# Computational Mutagenesis of a Minibinder against the Serine-Protein Kinase RsbW from Nocardia

Target, Nocardia RsbW (possibly one domain of it): MMIQRPRQAQPSTPLRVRLPAEPRNLVMVRRALRDWLPTTGMASERVDDVVLAVTEVCSNAIEHGYRDRPGTVHVEGWATRSAVHLVVTDHGRWRPPRPDPGEVRGRGLRLVRALVPEVRLETGSTGTSVELRLPLSG

Starting minibinder, 87 residues: MRERFEEIARALEAFVEAQGDGLSEDARFFRRNFLRHARRFREEGTPDLFEKMDALFRRFRSYAGEDDSPAERDLRELRRLLERRAQ

Predicted structure:
Amino acid sequence: MMIQRPRQAQPSTPLRVRLPAEPRNLVMVRRALRDWLPTTGMASERVDDVVLAVTEVCSNAIEHGYRDRPGTVHVEGWATRSAVHLVVTDHGRWRPPRPDPGEVRGRGLRLVRALVPEVRLETGSTGTSVELRLPLSG
Amino acid sequence: MRERFEEIARALEAFVEAQGDGLSEDARFFRRNFLRHARRFREEGTPDLFEKMDALFRRFRSYAGEDDSPAERDLRELRRLLERRAQ
Repeated sequence: MMIQRPRQAQPSTPLRVRLPAEPRNLVMVRRALRDWLPTTGMASERVDDVVLAVTEVCSNAIEHGYRDRPGTVHVEGWATRSAVHLVVTDHGRWRPPRPDPGEVRGRGLRLVRALVPEVRLETGSTGTSVELRLPLSG
Repeated sequence: MRERFEEIARALEAFVEAQGDGLSEDARFFRRNFLRHARRFREEGTPDLFEKMDALFRRFRSYAGEDDSPAERDLRELRRLLERRAQ
């Protein structure tokens, strides 16, 4: 009978980043993701697309504006055996946009949905939350 | 038709690649991702890759401060060619 060696567990430490919603802080978010995502077992070729997707979510939060005061962006991440989960939450004071015919809300996340298979968006008077679920293959 | 498609795609890549000096970190990030996806678009030519490339270019432009450019004309022509191929 062959004795199996114990495998080293993947780091289970969740990612947690909280920053003012300003363009100059995006580099810090990207750096944190590039350091964290490999620890989840994610393939290196997927890391770039996930970093891009999270950056786009954050860019949308910054563009949609906290005209009267700065907002904050929270990025939280955790991994299970089957998936990496990322949630981007903004907590700015948000004004409802005026509807454009045929172009409300879907435009800002088109790139994100092209890069990530499972995207859930929730918007409310206190902020916006975008959840990304990234299955792991193994 | 394929030769025209590839010519325009190469010209677009070259234009964006030349925009290196003085860029912010965010502009450089989107430039790099644009070029990565544009290379795949030139090789595969799918509408999904075009939409990624187009979205990345708009984001790059917003951070780089570029105005209208030959790149906008190239993107419009590529979209037109893709629509003809889908008919």

Both the structures and the verdicts on binding below are computed, not measured.

## 1. Mutant E25M, S62N

If the binder undergoes E25M and S62N together, its complex with the target is predicted to form less readily, so the parent is kept. Glu25, on the binder's second helix, rests against the target's Val27 in the parent; Met25 makes only slight contact there. Position 62, on the third helix, has no steady target contact with either residue. Elsewhere, the binder's Tyr63 loses its hydrogen bond to the target's Ser59, and Phe30 no longer packs on Thr55. These losses plausibly contribute, but the two mutations cannot be separated.

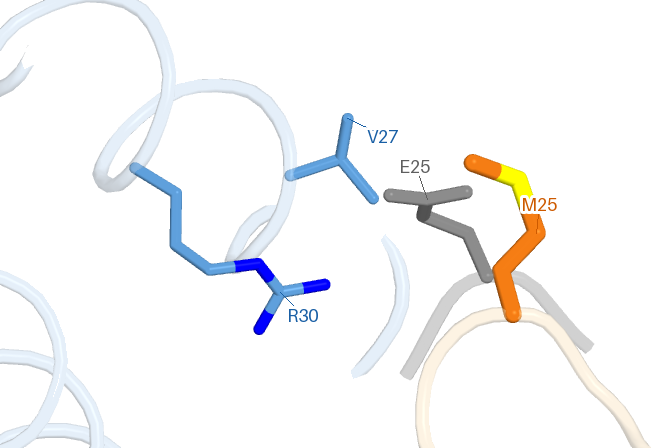
Close-up of E25M with the target's Val27 and Arg30; the old side chain is gray, the new one orange and the target's residues blue. Each close-up shows one of several predicted models, with close polar atoms joined by dashes; the discussion ignores those that don't recur across predictions.

## 2. Mutant S62Q

Introduced into this binder, S62Q is a neutral change for predicted binding, and the parent stays in place. Ser62 on the third helix has no steady partner on the target, while the longer Gln62 just reaches the target's Glu63. The binder's Arg59 also gains packing against the target's Glu56. One polar side chain replaces another at the margin of the interface, which probably explains why little changes.

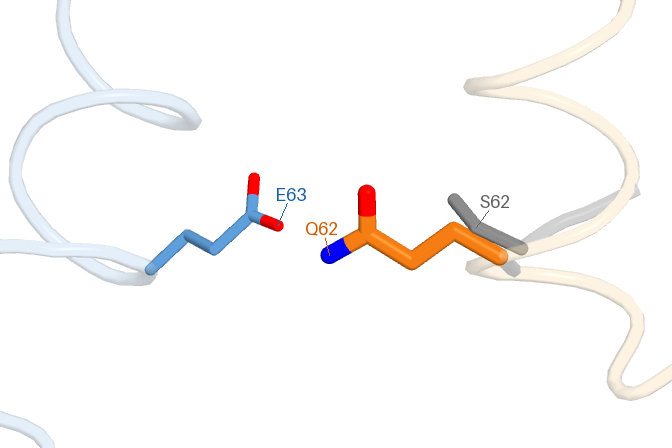
Close-up of S62Q with the target's Glu63.

## 3. Mutant F29M

F29M leaves the binder an equally good binder by prediction, and the parent is retained. Phe29, on the second helix, packs on the target's Arg30, Val51, Leu52 and Thr55. Met29 keeps Arg30 and Leu52 but gives up the other two. The binder's Tyr63 also loses its hydrogen bond to Ser59, and Arg59 loses its salt bridge to Glu63. Methionine is still large and hydrophobic, which may preserve enough of the packing, although the contacts alone would suggest a poorer result.

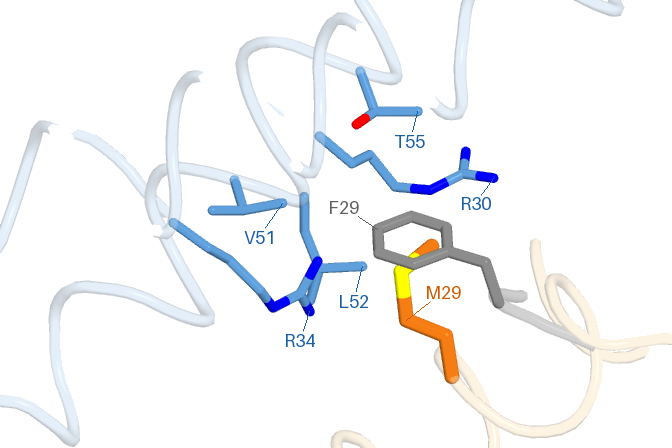
Close-up of F29M with the target's Arg30, Arg34, Val51, Leu52 and Thr55.

## 4. Mutant E51Q

Relative to the parent, E51Q seems to leave predicted complex formation with the target unaffected; the parent is unchanged. Glu51 lies on the third helix, where it only grazes the target's Arg110. Gln51 packs on the target's Ala114 instead, while the binder's Phe30 loses its packing on Thr55. The mutation removes a negative charge near an arginine, but the parent's contact there is slight, so there is probably little to lose.

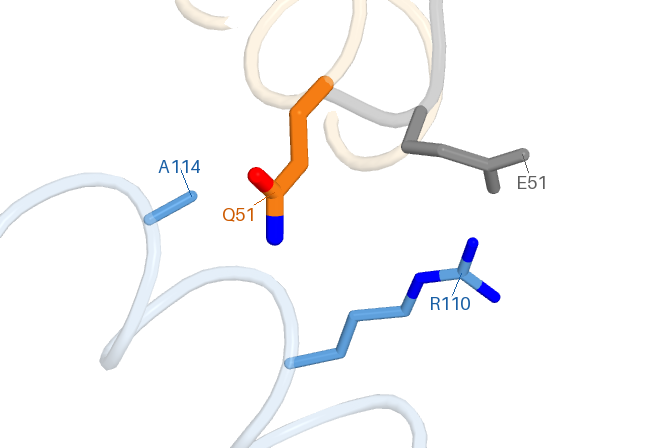
Close-up of E51Q with the target's Arg110 and Ala114.

## 5. Mutant E25I, R36I

If the binder undergoes E25I and R36I, its complex with the target is expected to form less readily, and the parent is not replaced. Both positions are on the second helix. Ile25 meets Val27 and Arg30 of the target only lightly, where Glu25 packs on Val27. Arg36 forms a salt bridge with the target's Asp49; Ile36 has no steady contact. The binder's Lys52 picks up a salt bridge to Asp49, yet Tyr63 loses its hydrogen bond to Ser59. An uncharged isoleucine cannot pair with an aspartate, a likely part of the cost, though the share of each mutation is unknown.

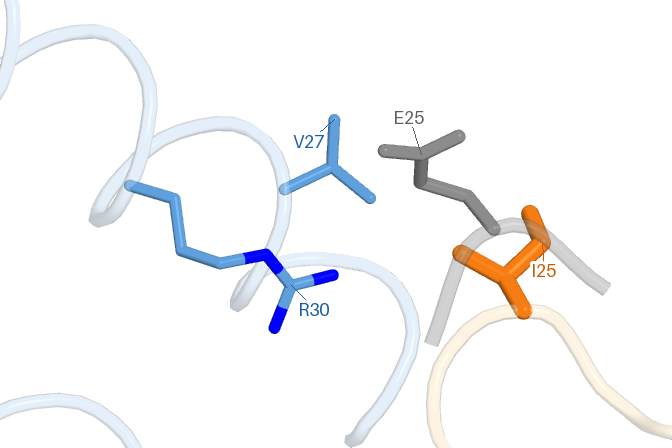
Close-up of E25I with the target's Val27 and Arg30.

## 6. Mutant D26H, R59G

Introduced into this binder, D26H with R59G is a setback for predicted binding, and the parent carries on. Asp26 on the second helix forms a salt bridge with the target's Arg30, and Arg59 on the third helix forms salt bridges with Glu56 and Glu63. The model does not settle where the mutated residues sit, so their new contacts cannot be described. Glycine has no side chain with which to replace arginine's charge, which may account for some of the loss; the effect of His26 remains unresolved.

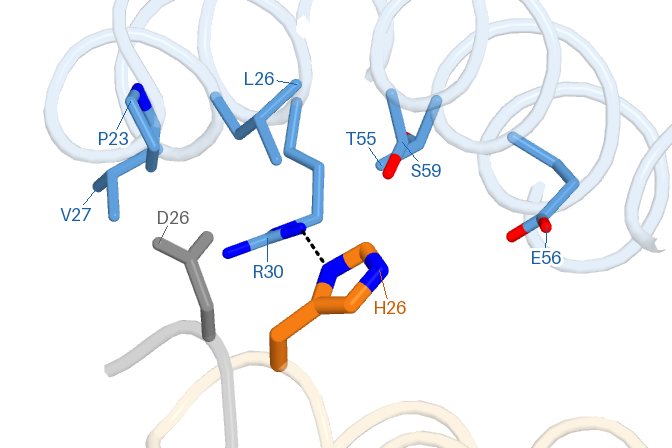
Close-up of D26H with the target's Pro23, Leu26, Val27, Arg30, Thr55, Glu56 and Ser59.

## 7. Mutant A55G

A55G leaves the binder a stronger binder by prediction, and this mutant becomes the new parent. Ala55, on the third helix, packs on the target's Leu111; Gly55 makes only a faint contact with it. In exchange, the binder's Tyr63 gains packing on the target's Ser59. The local contact is weaker, so the gain is not obvious from contacts alone. One possible reason is that the smaller residue eases the fit of the helix against the target.

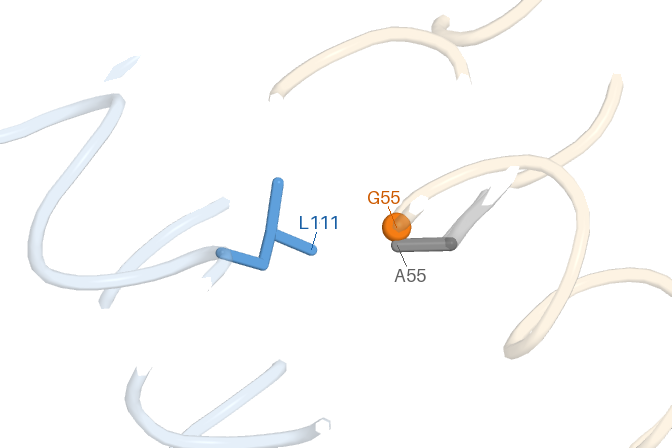
Close-up of A55G with the target's Leu111.

## 8. Mutant D26N, F57Y

Relative to the parent, D26N with F57Y seems to favor complex formation with the target strongly, by prediction, and the pair is carried forward in a new parent. Asp26 forms a salt bridge with the target's Arg30. Asn26 replaces it with a hydrogen bond to Arg30, adds one to the backbone of Pro23, and packs on Leu26. Position 57, on the third helix, has no steady target contact before or after. A neutral amide that hydrogen-bonds to both backbone and arginine may suit this spot better than a charge, but F57Y has not been tested apart from it.

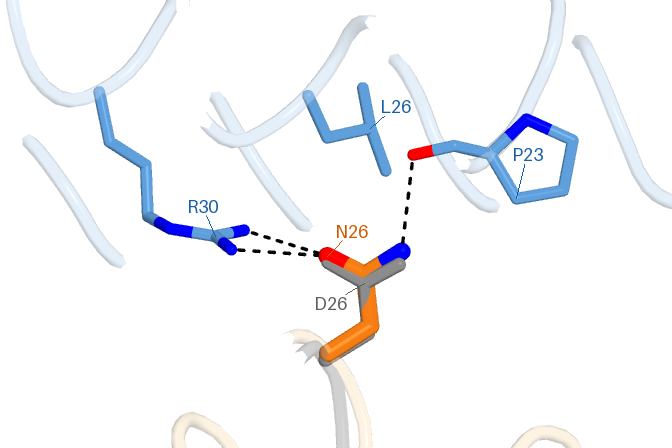
Close-up of D26N with the target's Pro23, Leu26 and Arg30.

## 9. Mutant D48Q

If the binder undergoes D48Q, its complex with the target is predicted to form as readily as before, and the parent remains. The binder's Asp48, on the third helix, brushes the target's Ala114. Gln48 forms a hydrogen bond to the backbone of that residue. The extra bond brings no predicted benefit, perhaps because a flexible polar side chain gains little at the edge of an interface.

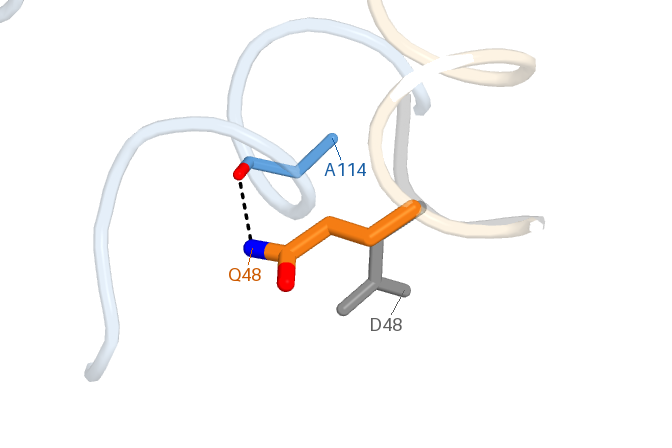
Close-up of D48Q with the target's Ala114.

## 10. Mutant G55A, R59Q

Introduced into this binder, G55A with R59Q is a setback for predicted binding, so the parent is kept. Both mutations are on the third helix. Ala55 restores the packing on the target's Leu111. Arg59 has salt bridges to Glu56 and Glu63 and packs on Glu56 and Ser59; Gln59 has hydrogen bonds to Glu56 and Ser59 and packing on Glu56, but nothing to Glu63. Losing a positive charge between two glutamates is a likely contributor, though the return to alanine may matter too.

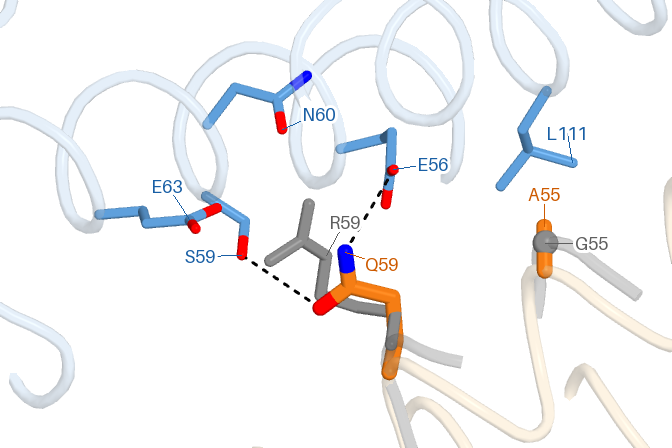
Close-up of R59Q and G55A with the target's Glu56, Ser59, Asn60, Glu63 and Leu111.

## 11. Mutant F30Y, Y63H

F30Y with Y63H leaves the binder a weaker binder by prediction, and the parent is unchanged. Phe30, on the second helix, packs on the target's Leu52 and Thr55. Tyr30 keeps Leu52, loses Thr55 and gains hydrogen bonds to Glu56 and Ser59. On the third helix, Tyr63 packs on Pro23 and Ser59 and hydrogen-bonds to Ser59, whereas His63 just touches Pro23. The smaller ring of histidine probably fills this site less well, but the pair is tested only together.

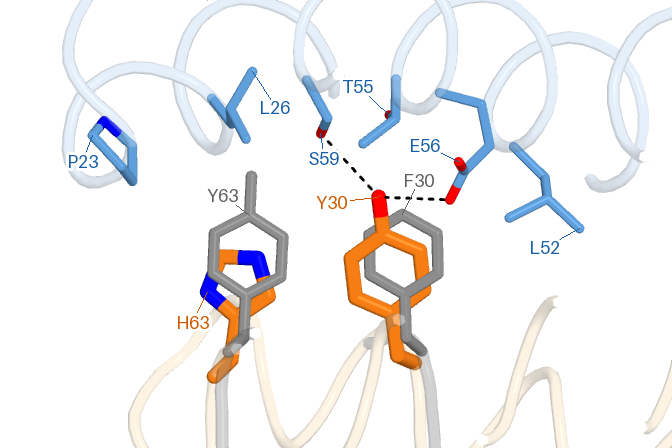
Close-up of F30Y and Y63H with the target's Pro23, Leu26, Leu52, Thr55, Glu56 and Ser59.

## 12. Mutant D48G, R59L

Relative to the parent, D48G with R59L seems to disfavor predicted complex formation with the target by a wide margin; the parent stays. Gly48 loses a contact with Ala114 that is already faint. Leu59 still packs on the target's Glu56 but has neither salt bridge, and the binder's Tyr63 shifts its packing from Pro23 and Ser59 to Leu26. A hydrophobic side chain cannot answer the charge of two glutamates, which probably weighs on the result, although the mutations are not separated.

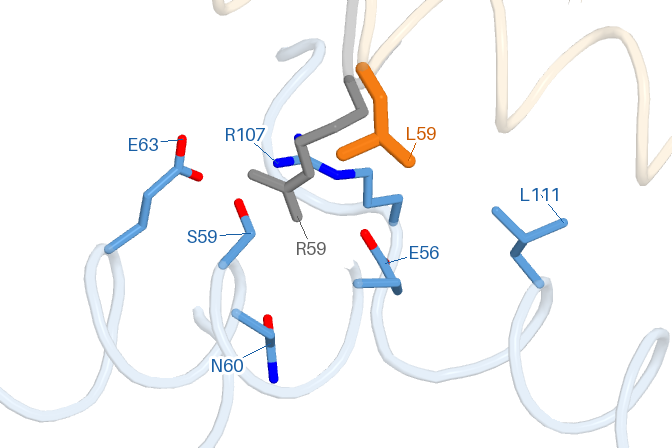
Close-up of R59L with the target's Glu56, Ser59, Asn60, Glu63, Arg107 and Leu111.

## 13. Mutant G55W, R59N

If the binder undergoes G55W and R59N, its complex with the target is predicted to form far less readily, and the parent is retained. Gly55 lies lightly against the target's Leu111, and Arg59 holds Glu56 and Glu63. The model leaves the placement of both new residues uncertain, so no replacement contacts can be claimed. Tryptophan is very bulky for a place held by glycine, and asparagine lacks arginine's charge; either could be responsible.

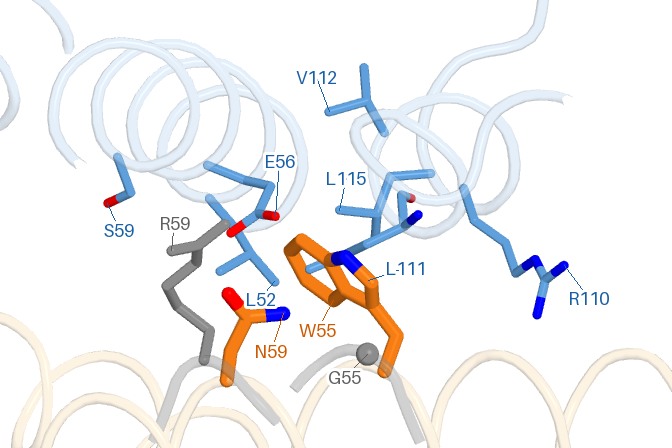
G55W and R59N, laid onto the earlier design's pose, with the target's Leu52, Glu56, Ser59, Arg110, Leu111, Val112 and Leu115.

## 14. Mutant H37V, R59H

Introduced into this binder, H37V with R59H is a severe setback for predicted binding, and the parent is not replaced. His37, on the second helix, lightly touches the target's Asp49, Leu52 and Leu115; Val37 has no steady contact. His59 packs on Glu56 but forms no salt bridge, and the binder's Tyr63 loses its packing on Ser59. Histidine is shorter than arginine and often uncharged, a plausible reason for part of the loss.

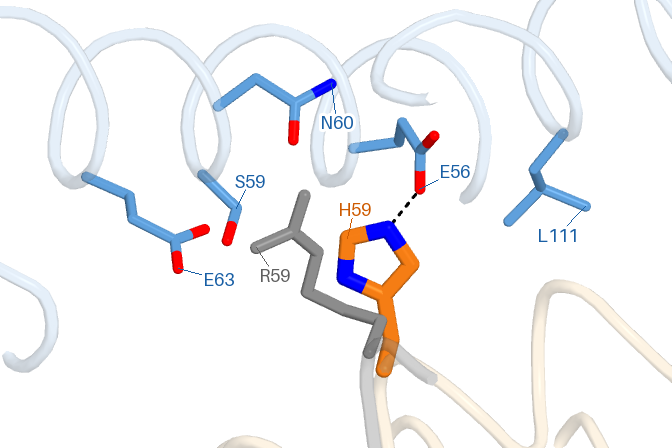
Close-up of R59H with the target's Glu56, Ser59, Asn60, Glu63 and Leu111.

## 15. Mutant F30I, L56R

F30I with L56R leaves the binder a much weaker binder by prediction, and the parent remains. Ile30 scarcely meets the target's Leu52, where Phe30 packs on Leu52 and Thr55. Leu56, on the third helix, packs on Leu52 and Leu111; Arg56 keeps Leu52, loses Leu111 and forms a salt bridge with Asp49. The binder's Arg36 moves its own salt bridge from Asp49 to the target's Asp48. Placing a charge among leucines probably costs more than the new salt bridge returns, but the loss of the aromatic ring is mixed in.

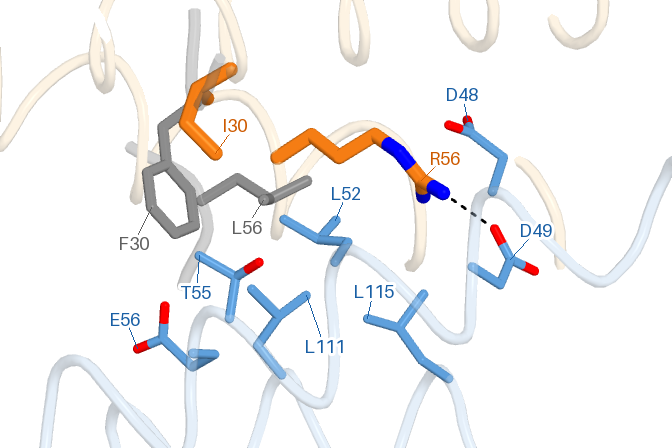
Close-up of L56R and F30I with the target's Asp48, Asp49, Leu52, Thr55, Glu56, Leu111 and Leu115.

## 16. Mutant G20S, G45P

Relative to the parent, G20S with G45P seems to favor predicted complex formation with the target, and the pair enters a new parent. Both positions are in loops, and neither has a steady target contact before or after, so the contacts do not explain the gain. Serine and proline are less flexible than glycine, and firmer loops may help the binder hold its shape.

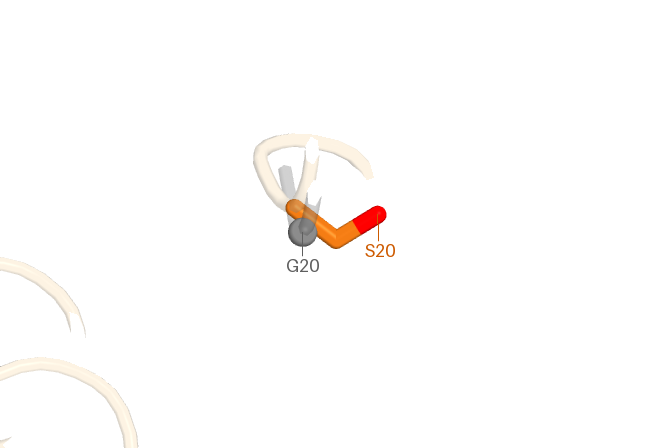
Close-up of G20S, with no target residue close enough to be drawn.

## 17. Mutant E25K, R59A

If the binder undergoes E25K and R59A, its complex with the target is expected to form less readily, and the parent is kept. Lys25 still packs on the target's Val27. Ala59 only skims Glu56, losing the salt bridges to Glu56 and Glu63 and the packing on Ser59. The short, uncharged alanine is a likely contributor, while the reversed charge at position 25 cannot be excluded.

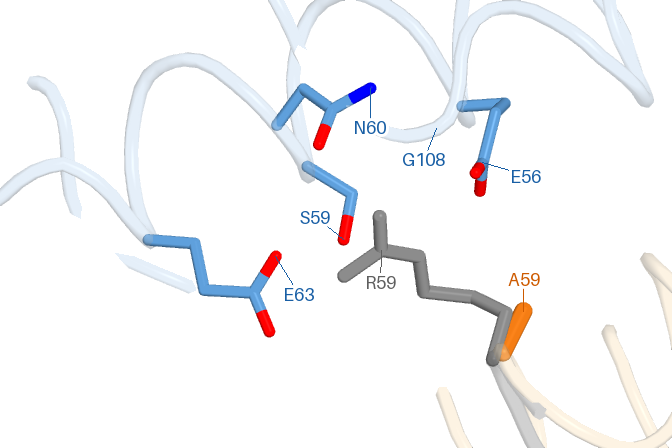
Close-up of R59A with the target's Glu56, Ser59, Asn60, Glu63 and Gly108.

## The final design

The best design is the parent left after the last mutant. It carries G20S, D26N, G45P, A55G and F57Y, and is predicted to bind far better than the starting minibinder.

Final minibinder: MRERFEEIARALEAFVEAQSDGLSENARFFRRNFLRHARRFREEPTPDLFEKMDGLYRRFRSYAGEDDSPAERDLRELRRLLERRAQ

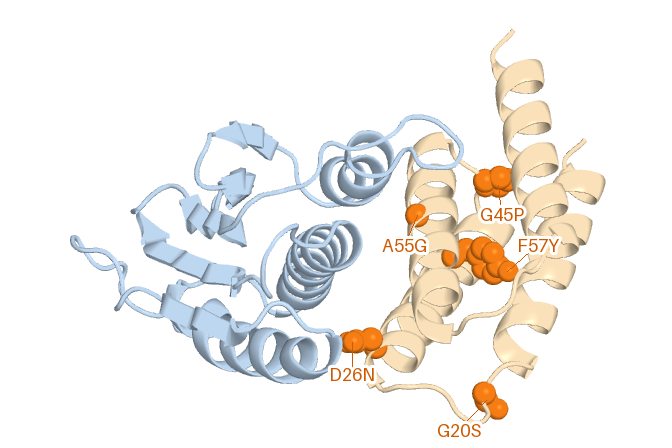
The whole final complex, with the target pale blue, the binder pale orange and the side chains that differ from the start shown as orange spheres.

## What this target wants from a binder

The predictions favor two neighboring helices that combine a hydrophobic center with well-placed polar and charged residues. On the second helix, Phe29 and Phe30 cover the target's Leu52 and Thr55. Position 29 tolerates methionine; position 30 is best left as phenylalanine, though its replacements were tested only in pairs. On the third helix, Leu56 should stay hydrophobic against Leu52 and Leu111, with the same reservation about pairing.

Charge matters most clearly around the target's Glu56 and Glu63, where the binder's Arg59 forms salt bridges. Glycine, glutamine, leucine, asparagine, histidine and alanine at this position all accompany weaker predicted binding. Each came with a second mutation, but the consistency favors keeping arginine. Arg36 opposite Asp49 also looks worth keeping, on thinner evidence.

Position 26 appears to suit asparagine, which reaches Pro23, Leu26 and Arg30, although its gain is shared with F57Y. Tyr63 is a sensible choice beside Pro23 and Ser59. Position 55 favors glycine over alanine near Leu111, and a bulky residue there is a risk. Glu25 is best left alone, since all its replacements occur in weaker mutants, never by themselves.

At the margins, positions 48, 51 and 62 accept glutamine without predicted gain or loss, so an added contact is not automatically useful. Finally, the loop mutations G20S and G45P suggest that residues away from the target deserve attention too, even though their separate contributions are unknown.